The target was a DUF1794 domain-containing protein from Bacteroidota. Its binding site spanned several strands and the neighbouring loops, combining a hydrophobic patch with many charged side chains. All structures and binding changes described here were computed predictions, not observations.

Target sequence: MKRQIFVIILLIYFQPAYSQGNTFYQFDFLIGNWVGSGVDIDKNKSEISASYSYTMGNTYIEVNHHSEIEKKNKKFKNEVHDDWGMISYDKQRGVYIYRQFNIEGYYNQFILIDSLSNENTIVFESEQTENFLTEGKFRLIVKKINNFEIETFLDLVSTGKEISYGKNKLIKEE

Starting binder, 68 residues: MEKVILTEEQEEKIERIFKKALKDELGVDDHDSPEHRVAYALLMAYADESDEKIEKFARKLAKKLKKL

Predicted structure:
Amino acid sequence: MKRQIFVIILLIYFQPAYSQGNTFYQFDFLIGNWVGSGVDIDKNKSEISASYSYTMGNTYIEVNHHSEIEKKNKKFKNEVHDDWGMISYDKQRGVYIYRQFNIEGYYNQFILIDSLSNENTIVFESEQTENFLTEGKFRLIVKKINNFEIETFLDLVSTGKEISYGKNKLIKEE
Amino acid sequence: MEKVILTEEQEEKIERIFKKALKDELGVDDHDSPEHRVAYALLMAYADESDEKIEKFARKLAKKLKKL
């Protein structure tokens, strides 16, 4: 007489890897498409478009800027500038990093400066630059005016001083 | 951190020194590119230094611009 042994197979529900919550919530107001204008240190005017979007399962924020620069001095050619990059979080360093690749071939790596940032102000400062001048730091400042309007500033920091290089005003597109 | 605001005299001095450095190192003193605009702005942070320090930094920047 054969005894049947019932084997109880325990079904282990394998849950997919749980992605963390939104570690980029302070950047949420930037998500979308932006248009506007700017003025640089030489009083050249620019027309600007930008985009910020979550990518790769909300692991990064992809950043694009396009600007068309009209020279005040008409002997110089107008410029077209593009940059592309990503905002990431470095868990080991405990910092947000913005990596920016420029069409001219230079690269800027920024870190977020917590002590200068708050709910309405994001301050990035360069820590590494490729194919460009290294005798100073770029400071990128993004000020939230309201949910649909930002001002951005590009400053240079050298010798404990801050030099205003450019200012932009951007409006969110729908 | 202190924002740089130049007097008219400081601006004229910085521009004169930078143009001379560009001419000496690059052979031209009238150039318009992102790196040249940034170099000028960096030099503005030296506006209250001695003329010798300003000149030395301007030449360092011009030599780097030559390589870019």
């Amino acid at each position: 007489m054969k005894r049947q042994i019932f084997v109880i197979i325990l079904l282990i529900y394998f849950q997919p890897a749980y992605s963390q919550g939104n570690t980029f919530y302070q950047f949420d107001f930037l998500i979308g498409n932006w248009v506007g204008s700017g003025v640089d240190i030489d009083k050249n005017k620019s027309e600007i478009s930008a985009s910020y979007s979550y990518t790769m399962g909300n692991t990064y924020i992809e950043v694009n800027h396009h600007s068309e620069i009209e020279k005040k001095n008409k002997k110089f050619k107008n410029e077209v500038h593009d940059d592309w990059g990503m905002i990431s979080y470095d868990k080991q360093r405990g910092v947000y990093i913005y990596r920016q690749f420029n069409i001219e071939g230079y690269y800027n790596q920024f870190i977020l400066i917590d002590s200068l940032s708050n709910e309405n102000t994001i301050v990035f400062e360069s820590e590494q630059t490729e194919n460009f001048l290294t005798e100073g730091k770029f400071r990128l400042i993004v000020k939230k005016i309201n949910n649909f309007e930002i001002e951005t500033f590009l400053d240079l920091v050298s010798t404990g001083k801050e030099i205003s290089y450019g200012k932009n005003k951007l409006i969110k597109e729908e | 951190m202190e924002k740089v605001i130049l007097t008219e005299e400081q601006e004229e001095k910085i521009e004169r020194i930078f143009k001379k450095a560009l001419k000496d190192e690059l052979g031209v003193d009238d150039h318009d590119s992102p790196e040249h605009r940034v170099a000028y702005a960096l030099l503005m942070a030296y506006a209250d230094e001695s003329d010798e320090k300003i000149e030395k930094f301007a030449r360092k920047l011009a030599k780097k611009l030559k390589k870019l």

The binder's N-terminus made backbone hydrogen bonds with target E162. Its second helix set V38 against target F132, F138, L156 and Y165, while its third helix lay along the target loop carrying L133, T134 and E135. Each mutant was made from the best design so far, called the baseline.

## Mutant 1: D30E

The model estimated that D30E left binding essentially unchanged. This binder loop residue formed a salt bridge with target K75 in both versions, suggesting that the pairing tolerated an extra methylene group. The mutation was not kept.

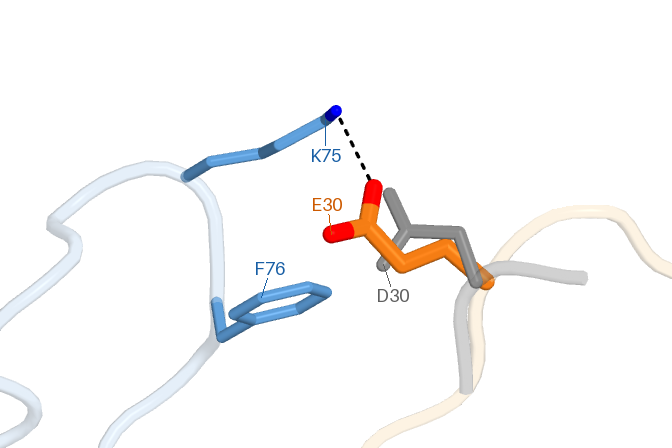
D30E beside target K75 and F76, with the old side chain gray, the new one orange and target residues blue. Each close-up shows one of several predicted models, with close polar atoms joined by dashes; a bond that most other predictions lack is treated as absent in the text.

## Mutant 2: R37Y

R37Y was predicted to bind far more loosely than the baseline. In helix 2, R37 had formed a salt bridge with target E79 and both touched and hydrogen-bonded to target Y165. The mutant could not be placed reliably, but tyrosine plausibly lacked the charge and flexible reach to serve both partners. R37 stayed.

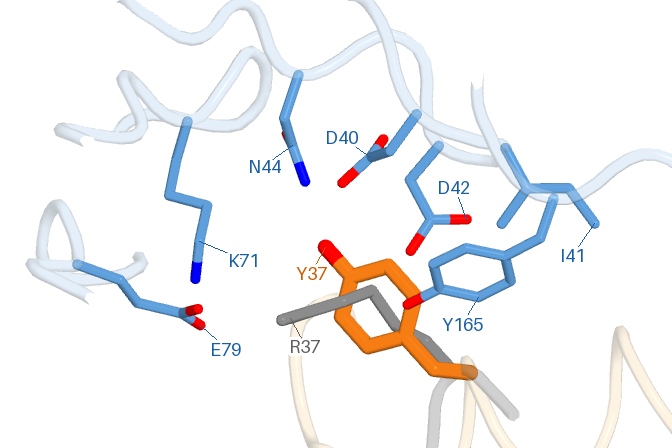
R37Y laid onto the earlier pose, near target K71, E79 and Y165.

## Mutant 3: L42V, K60R, K64H, L68Q

Here the four mutations lowered predicted binding. V42 still touched target E135 and L156, but R60 and H64 in helix 3 lost both lysines' salt bridges to E135, with H64 resting on target L133 instead. At the C-terminus, Q68 only grazed target N131, where leucine had also covered F132 and L133. Any of these losses could have contributed, and the set was dropped.

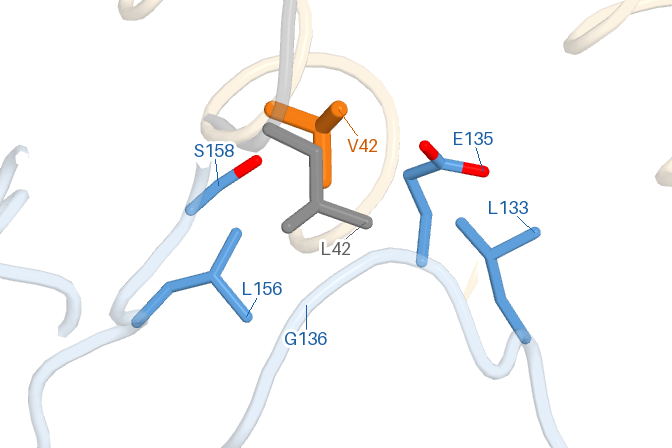
L42V near target L133, E135 and L156.

## Mutant 4: A45T

With A45T, the complex was expected to be about as stable as before. This helix 2 position kept its contact with target I163 and added S158, while binder K3 lost its hydrogen bond to target S164. There seemed to be room for threonine but no net benefit, so alanine remained.

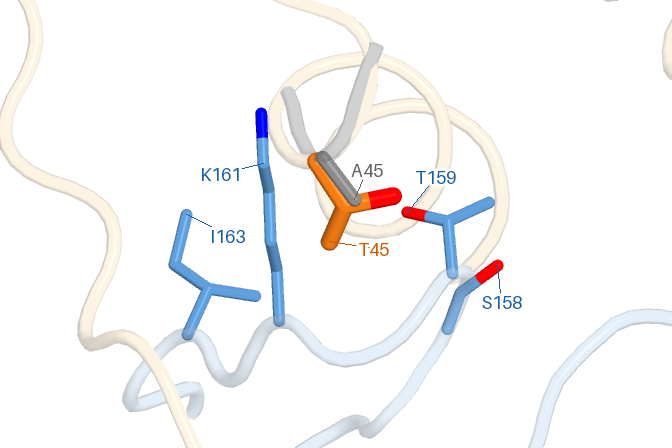
A45T among target S158, T159, K161 and I163.

## Mutant 5: D30E, P34E, E35Y, L42I

This mutant's predicted binding fell far below the baseline's, and it was discarded. In helix 2, P34 and E35 had rested on target F132, and L42 on target E135 and L156. No trustworthy pose emerged to show new contacts. Since D30E alone had been neutral, suspicion fell on the three helix mutations, without singling one out.

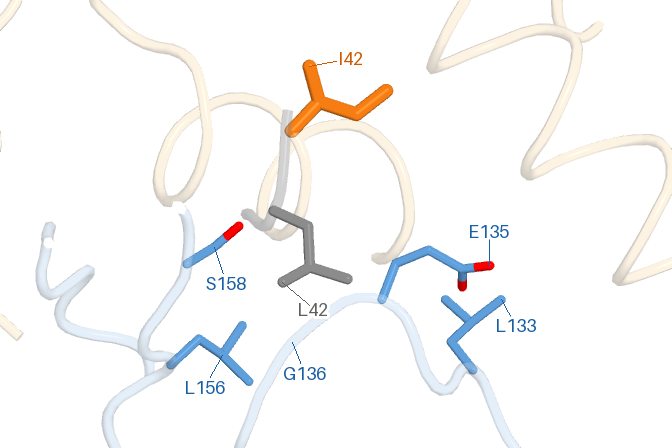
L42I laid onto the earlier pose, near target E135 and L156.

## Mutant 6: K64E

The model estimated that K64E boosted binding. Lysine in helix 3 had formed a salt bridge with target E135 and a hydrogen bond with T134. Glutamate gave up the bridge and brought like charges together, but it bonded to T134's backbone as well. That added bond may have outweighed the repulsion, since exposed salt bridges often contribute little. This mutant became the baseline.

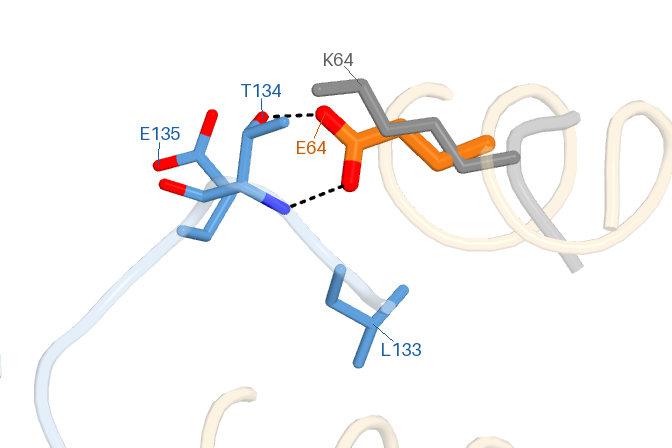
K64E beside target L133, T134 and E135.

## Mutant 7: S33N

S33N was predicted to loosen binding and was not kept. Neither side chain at this binder loop position made a lasting target contact, and the only gain was binder E64 touching target L133. The contacts did not explain the decline.

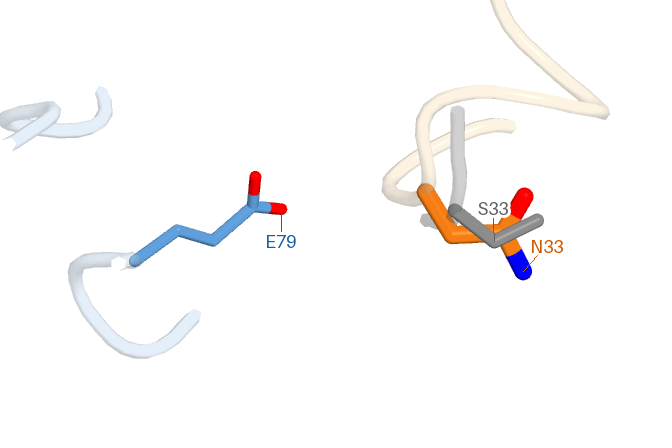
S33N with target E79.

## Mutant 8: K3R

Here K3R held predicted binding steady. Near the binder's N-terminus, arginine reproduced lysine's salt bridges to target D155 and E162 and its hydrogen bond to S164. Either positive side chain apparently suited this acidic spot, and the baseline stood.

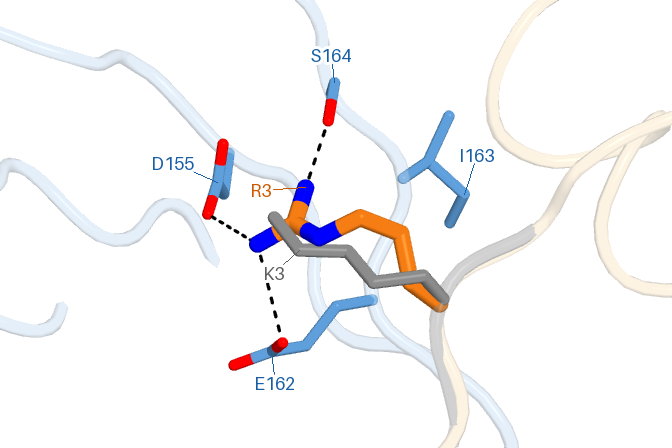
K3R beside target D155, E162 and S164.

## Mutant 9: K3R, D30E, H31R, M44Q

With these four mutations, the complex was expected to be more stable. R3 preserved its polar contacts, and E30 lay against target F76 as aspartate had in the baseline. R31 brushed F76, where histidine had no regular partner. In helix 2, Q44 traded methionine's packing against target I41 for glancing contacts with I41 and I163.

K3R and D30E had each been neutral alone, hinting at H31R, M44Q or a combined effect, but these faint contacts offered no clear cause. All four were carried forward.

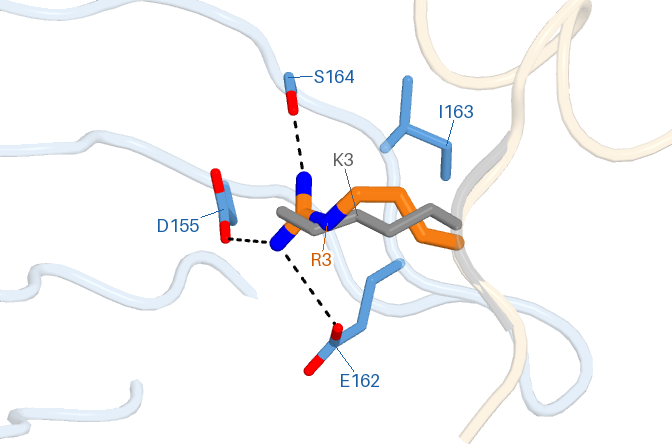
K3R with target D155, E162, I163 and S164.

## Mutant 10: E64Q

The E64Q mutant outperformed the baseline in predicted binding and replaced it. Glutamine retained the contact with target L133 and the hydrogen bonds to T134, including its backbone, and added a bond to E135. An amide can donate hydrogen bonds as well as accept them, which probably suited this acidic neighbour better than a carboxylate did.

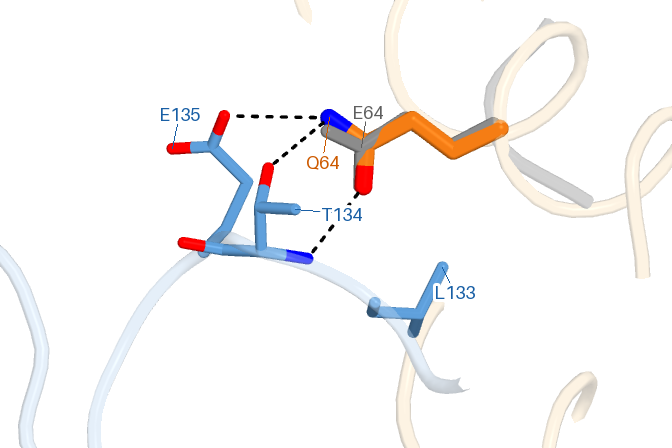
E64Q beside target L133, T134 and E135.

## Mutant 11: F57L

The model estimated that F57L sharply diminished binding. Both side chains touched target E135 from helix 3, so the local contact did not explain it. Elsewhere, binder R31 lost its salt bridge to target D42 and binder E30 its hydrogen bond to target N73, despite some new packing by binder P34 and K60. The smaller leucine may have shifted how the helices sat. F57 stayed.

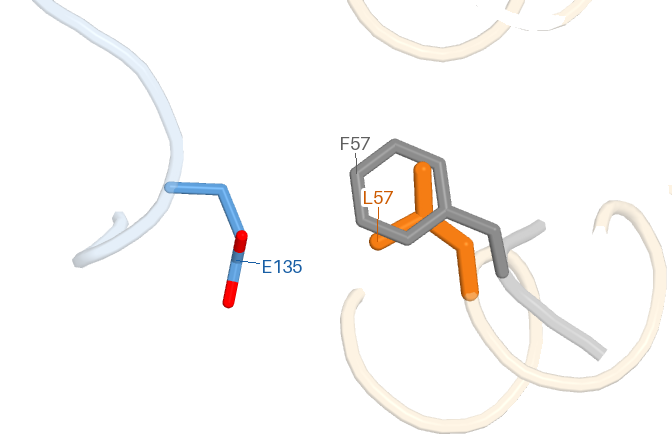
F57L beside target E135.

## Mutant 12: Y40R

Y40R was predicted to bind on par with the baseline. This helix 2 position exchanged packing against target I41 for a salt bridge with D42, while binder E30 lost its links to target N73 and K75. Gains and losses may have cancelled, and tyrosine was retained.

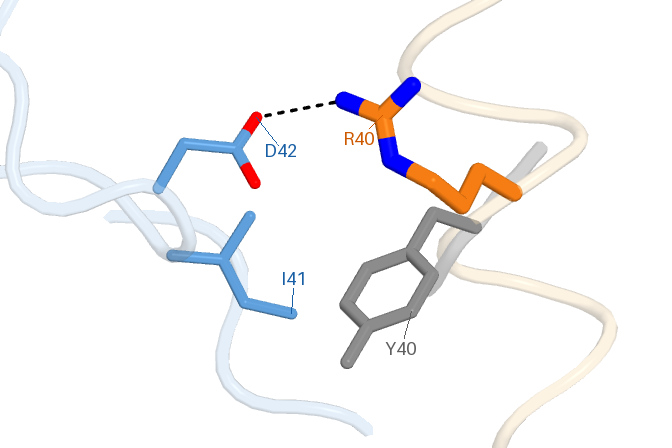
Y40R beside target I41 and D42.

## Mutant 13: E30Q

Here E30Q lowered predicted binding. Glutamate had engaged a target loop through a hydrogen bond to N73, a salt bridge to K75 and packing against F76, whereas glutamine merely skimmed F76. Binder R31 and R37 also lost salt bridges to target D42 and D40, respectively. Because aspartate and glutamate had performed alike, negative charge seemed more important than length. E30 stayed.

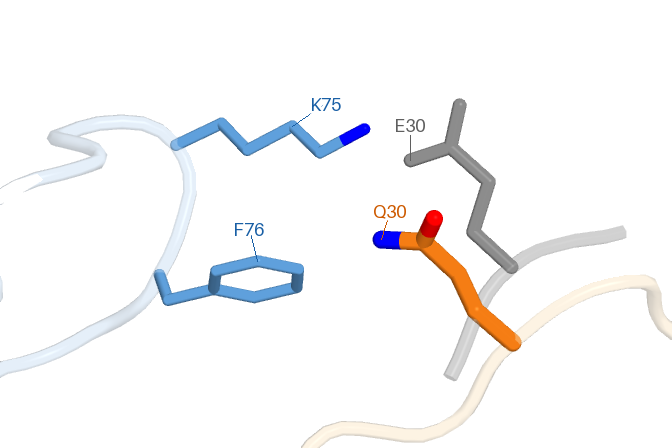
E30Q near target K75 and F76, with the old binder laid onto the new pose.

## Mutant 14: S33N, E35G, A39L, Q64T

With this set, the complex was expected to be far less stable, and the baseline stood. The mutant's placement was too uncertain to read contacts from. S33N had already been unfavorable alone. Glycine could have weakened helix 2 where E35 met target F132, leucine could have crowded target L133, and threonine may have been too short for Q64's hydrogen bonds.

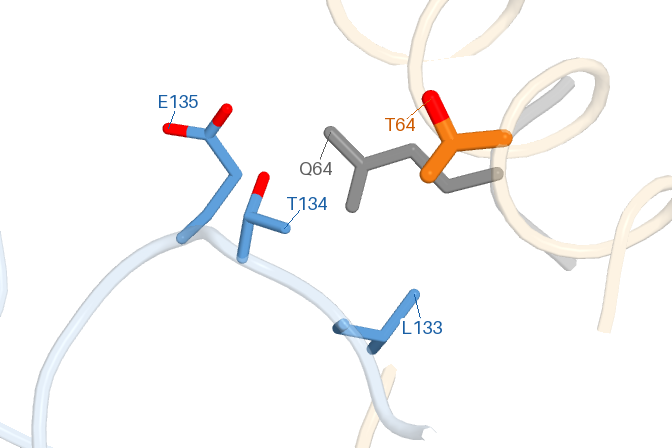
Q64T laid onto the earlier pose, near target L133, T134 and E135.

## Mutant 15: D32Y, P34E, Y40K, F57E

This mutant's predicted binding paralleled the baseline's, and it was not adopted. Y32 lost aspartate's salt bridge to target K71, E57 put a negative charge near target E135, and binder E30 lost its contacts. In return, E34 touched target Y106 and hydrogen-bonded to Y165, while K40 paired with target D42. These changes may have balanced, and in this combination phenylalanine at binder position 57 was dispensable.

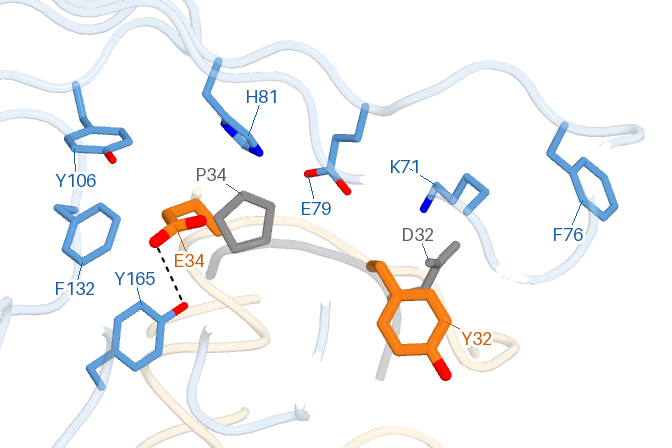
P34E and D32Y with target K71, F76, Y106 and Y165.

## Mutant 16: Y40W, L42P, F57Y, Q64K

The model estimated that these mutations greatly diminished binding, and none was kept. W40, P42 and Y57 retained their target partners, with Y57 adding a hydrogen bond to target E135. K64 regained the E135 salt bridge but lost the bonds to target T134. Lysine had already fared worse there than glutamine, and proline, lacking a backbone NH, may have distorted helix 2. Their separate effects were unresolved.

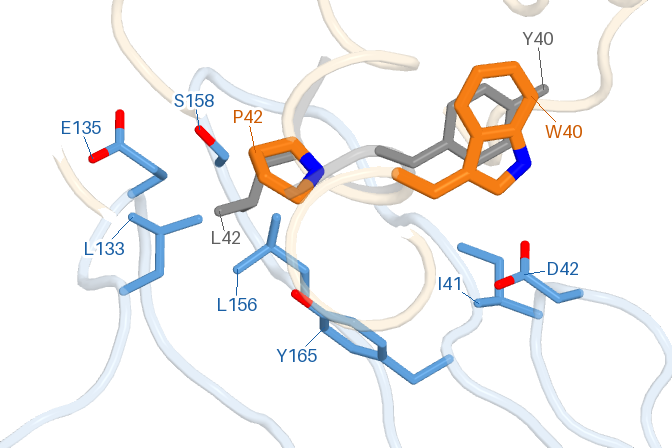
L42P and Y40W near target I41, D42, E135 and L156.

## Mutant 17: E2H

E2H was predicted to bind more loosely than the baseline. This residue near the binder's N-terminus kept its backbone hydrogen bond to target E162 and added one to G160. Farther away, binder E30 and R31 lost links to target N73 and D42, possibly through a shift in pose. The local contacts did not explain the result, and E2 stayed.

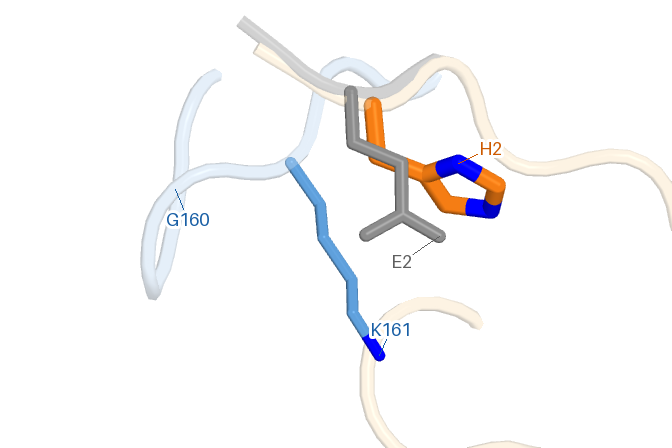
E2H beside target G160 and K161.

## The final design and what the target favored

Mutant 10 was the best overall, with predicted binding far better than the starting binder's. Relative to that start, it carried K3R, D30E, H31R, M44Q and K64Q.

Final sequence: MERVILTEEQEEKIERIFKKALKDELGVDERDSPEHRVAYALLQAYADESDEKIEKFARKLAKQLKKL

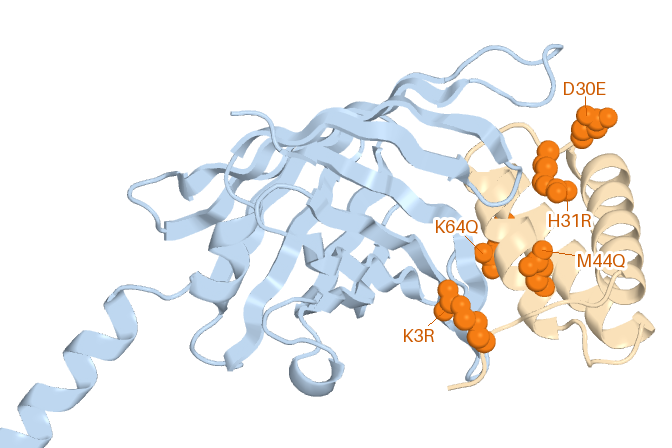
The whole final complex, with the target pale blue, the binder pale orange and side chains differing from the start as orange spheres.

The modelled interface rested on binder V38 in the hydrophobic patch around target F132, F138, L156 and Y165, supported by binder L42, A45, L65 and L68. The backbones of binder E2 and V4 paired with target E162. V38, V4 and L65 were never varied, so their importance was inferred from contacts alone.

Around this core, the predictions favored a positive side chain at binder position 3, facing target D155 and E162, and a negative one at 30, facing target K75. They favored arginine at 37 for target D40, E79 and Y165, and glutamine at 64 for hydrogen bonds to target T134 and E135. Binder R31, which finally paired with target D42, and binder Q44 were supported only as part of a group. Binder positions 40 and 45 tolerated arginine and threonine, respectively.

The predictions argued against the single binder mutations R37Y, F57L, E30Q, S33N and E2H and, less directly, against proline at 42 or glycine at 35 in helix 2. They also cautioned against choosing by opposite charge alone: beside target E135, a neutral amide at binder position 64 did better than a lysine salt bridge.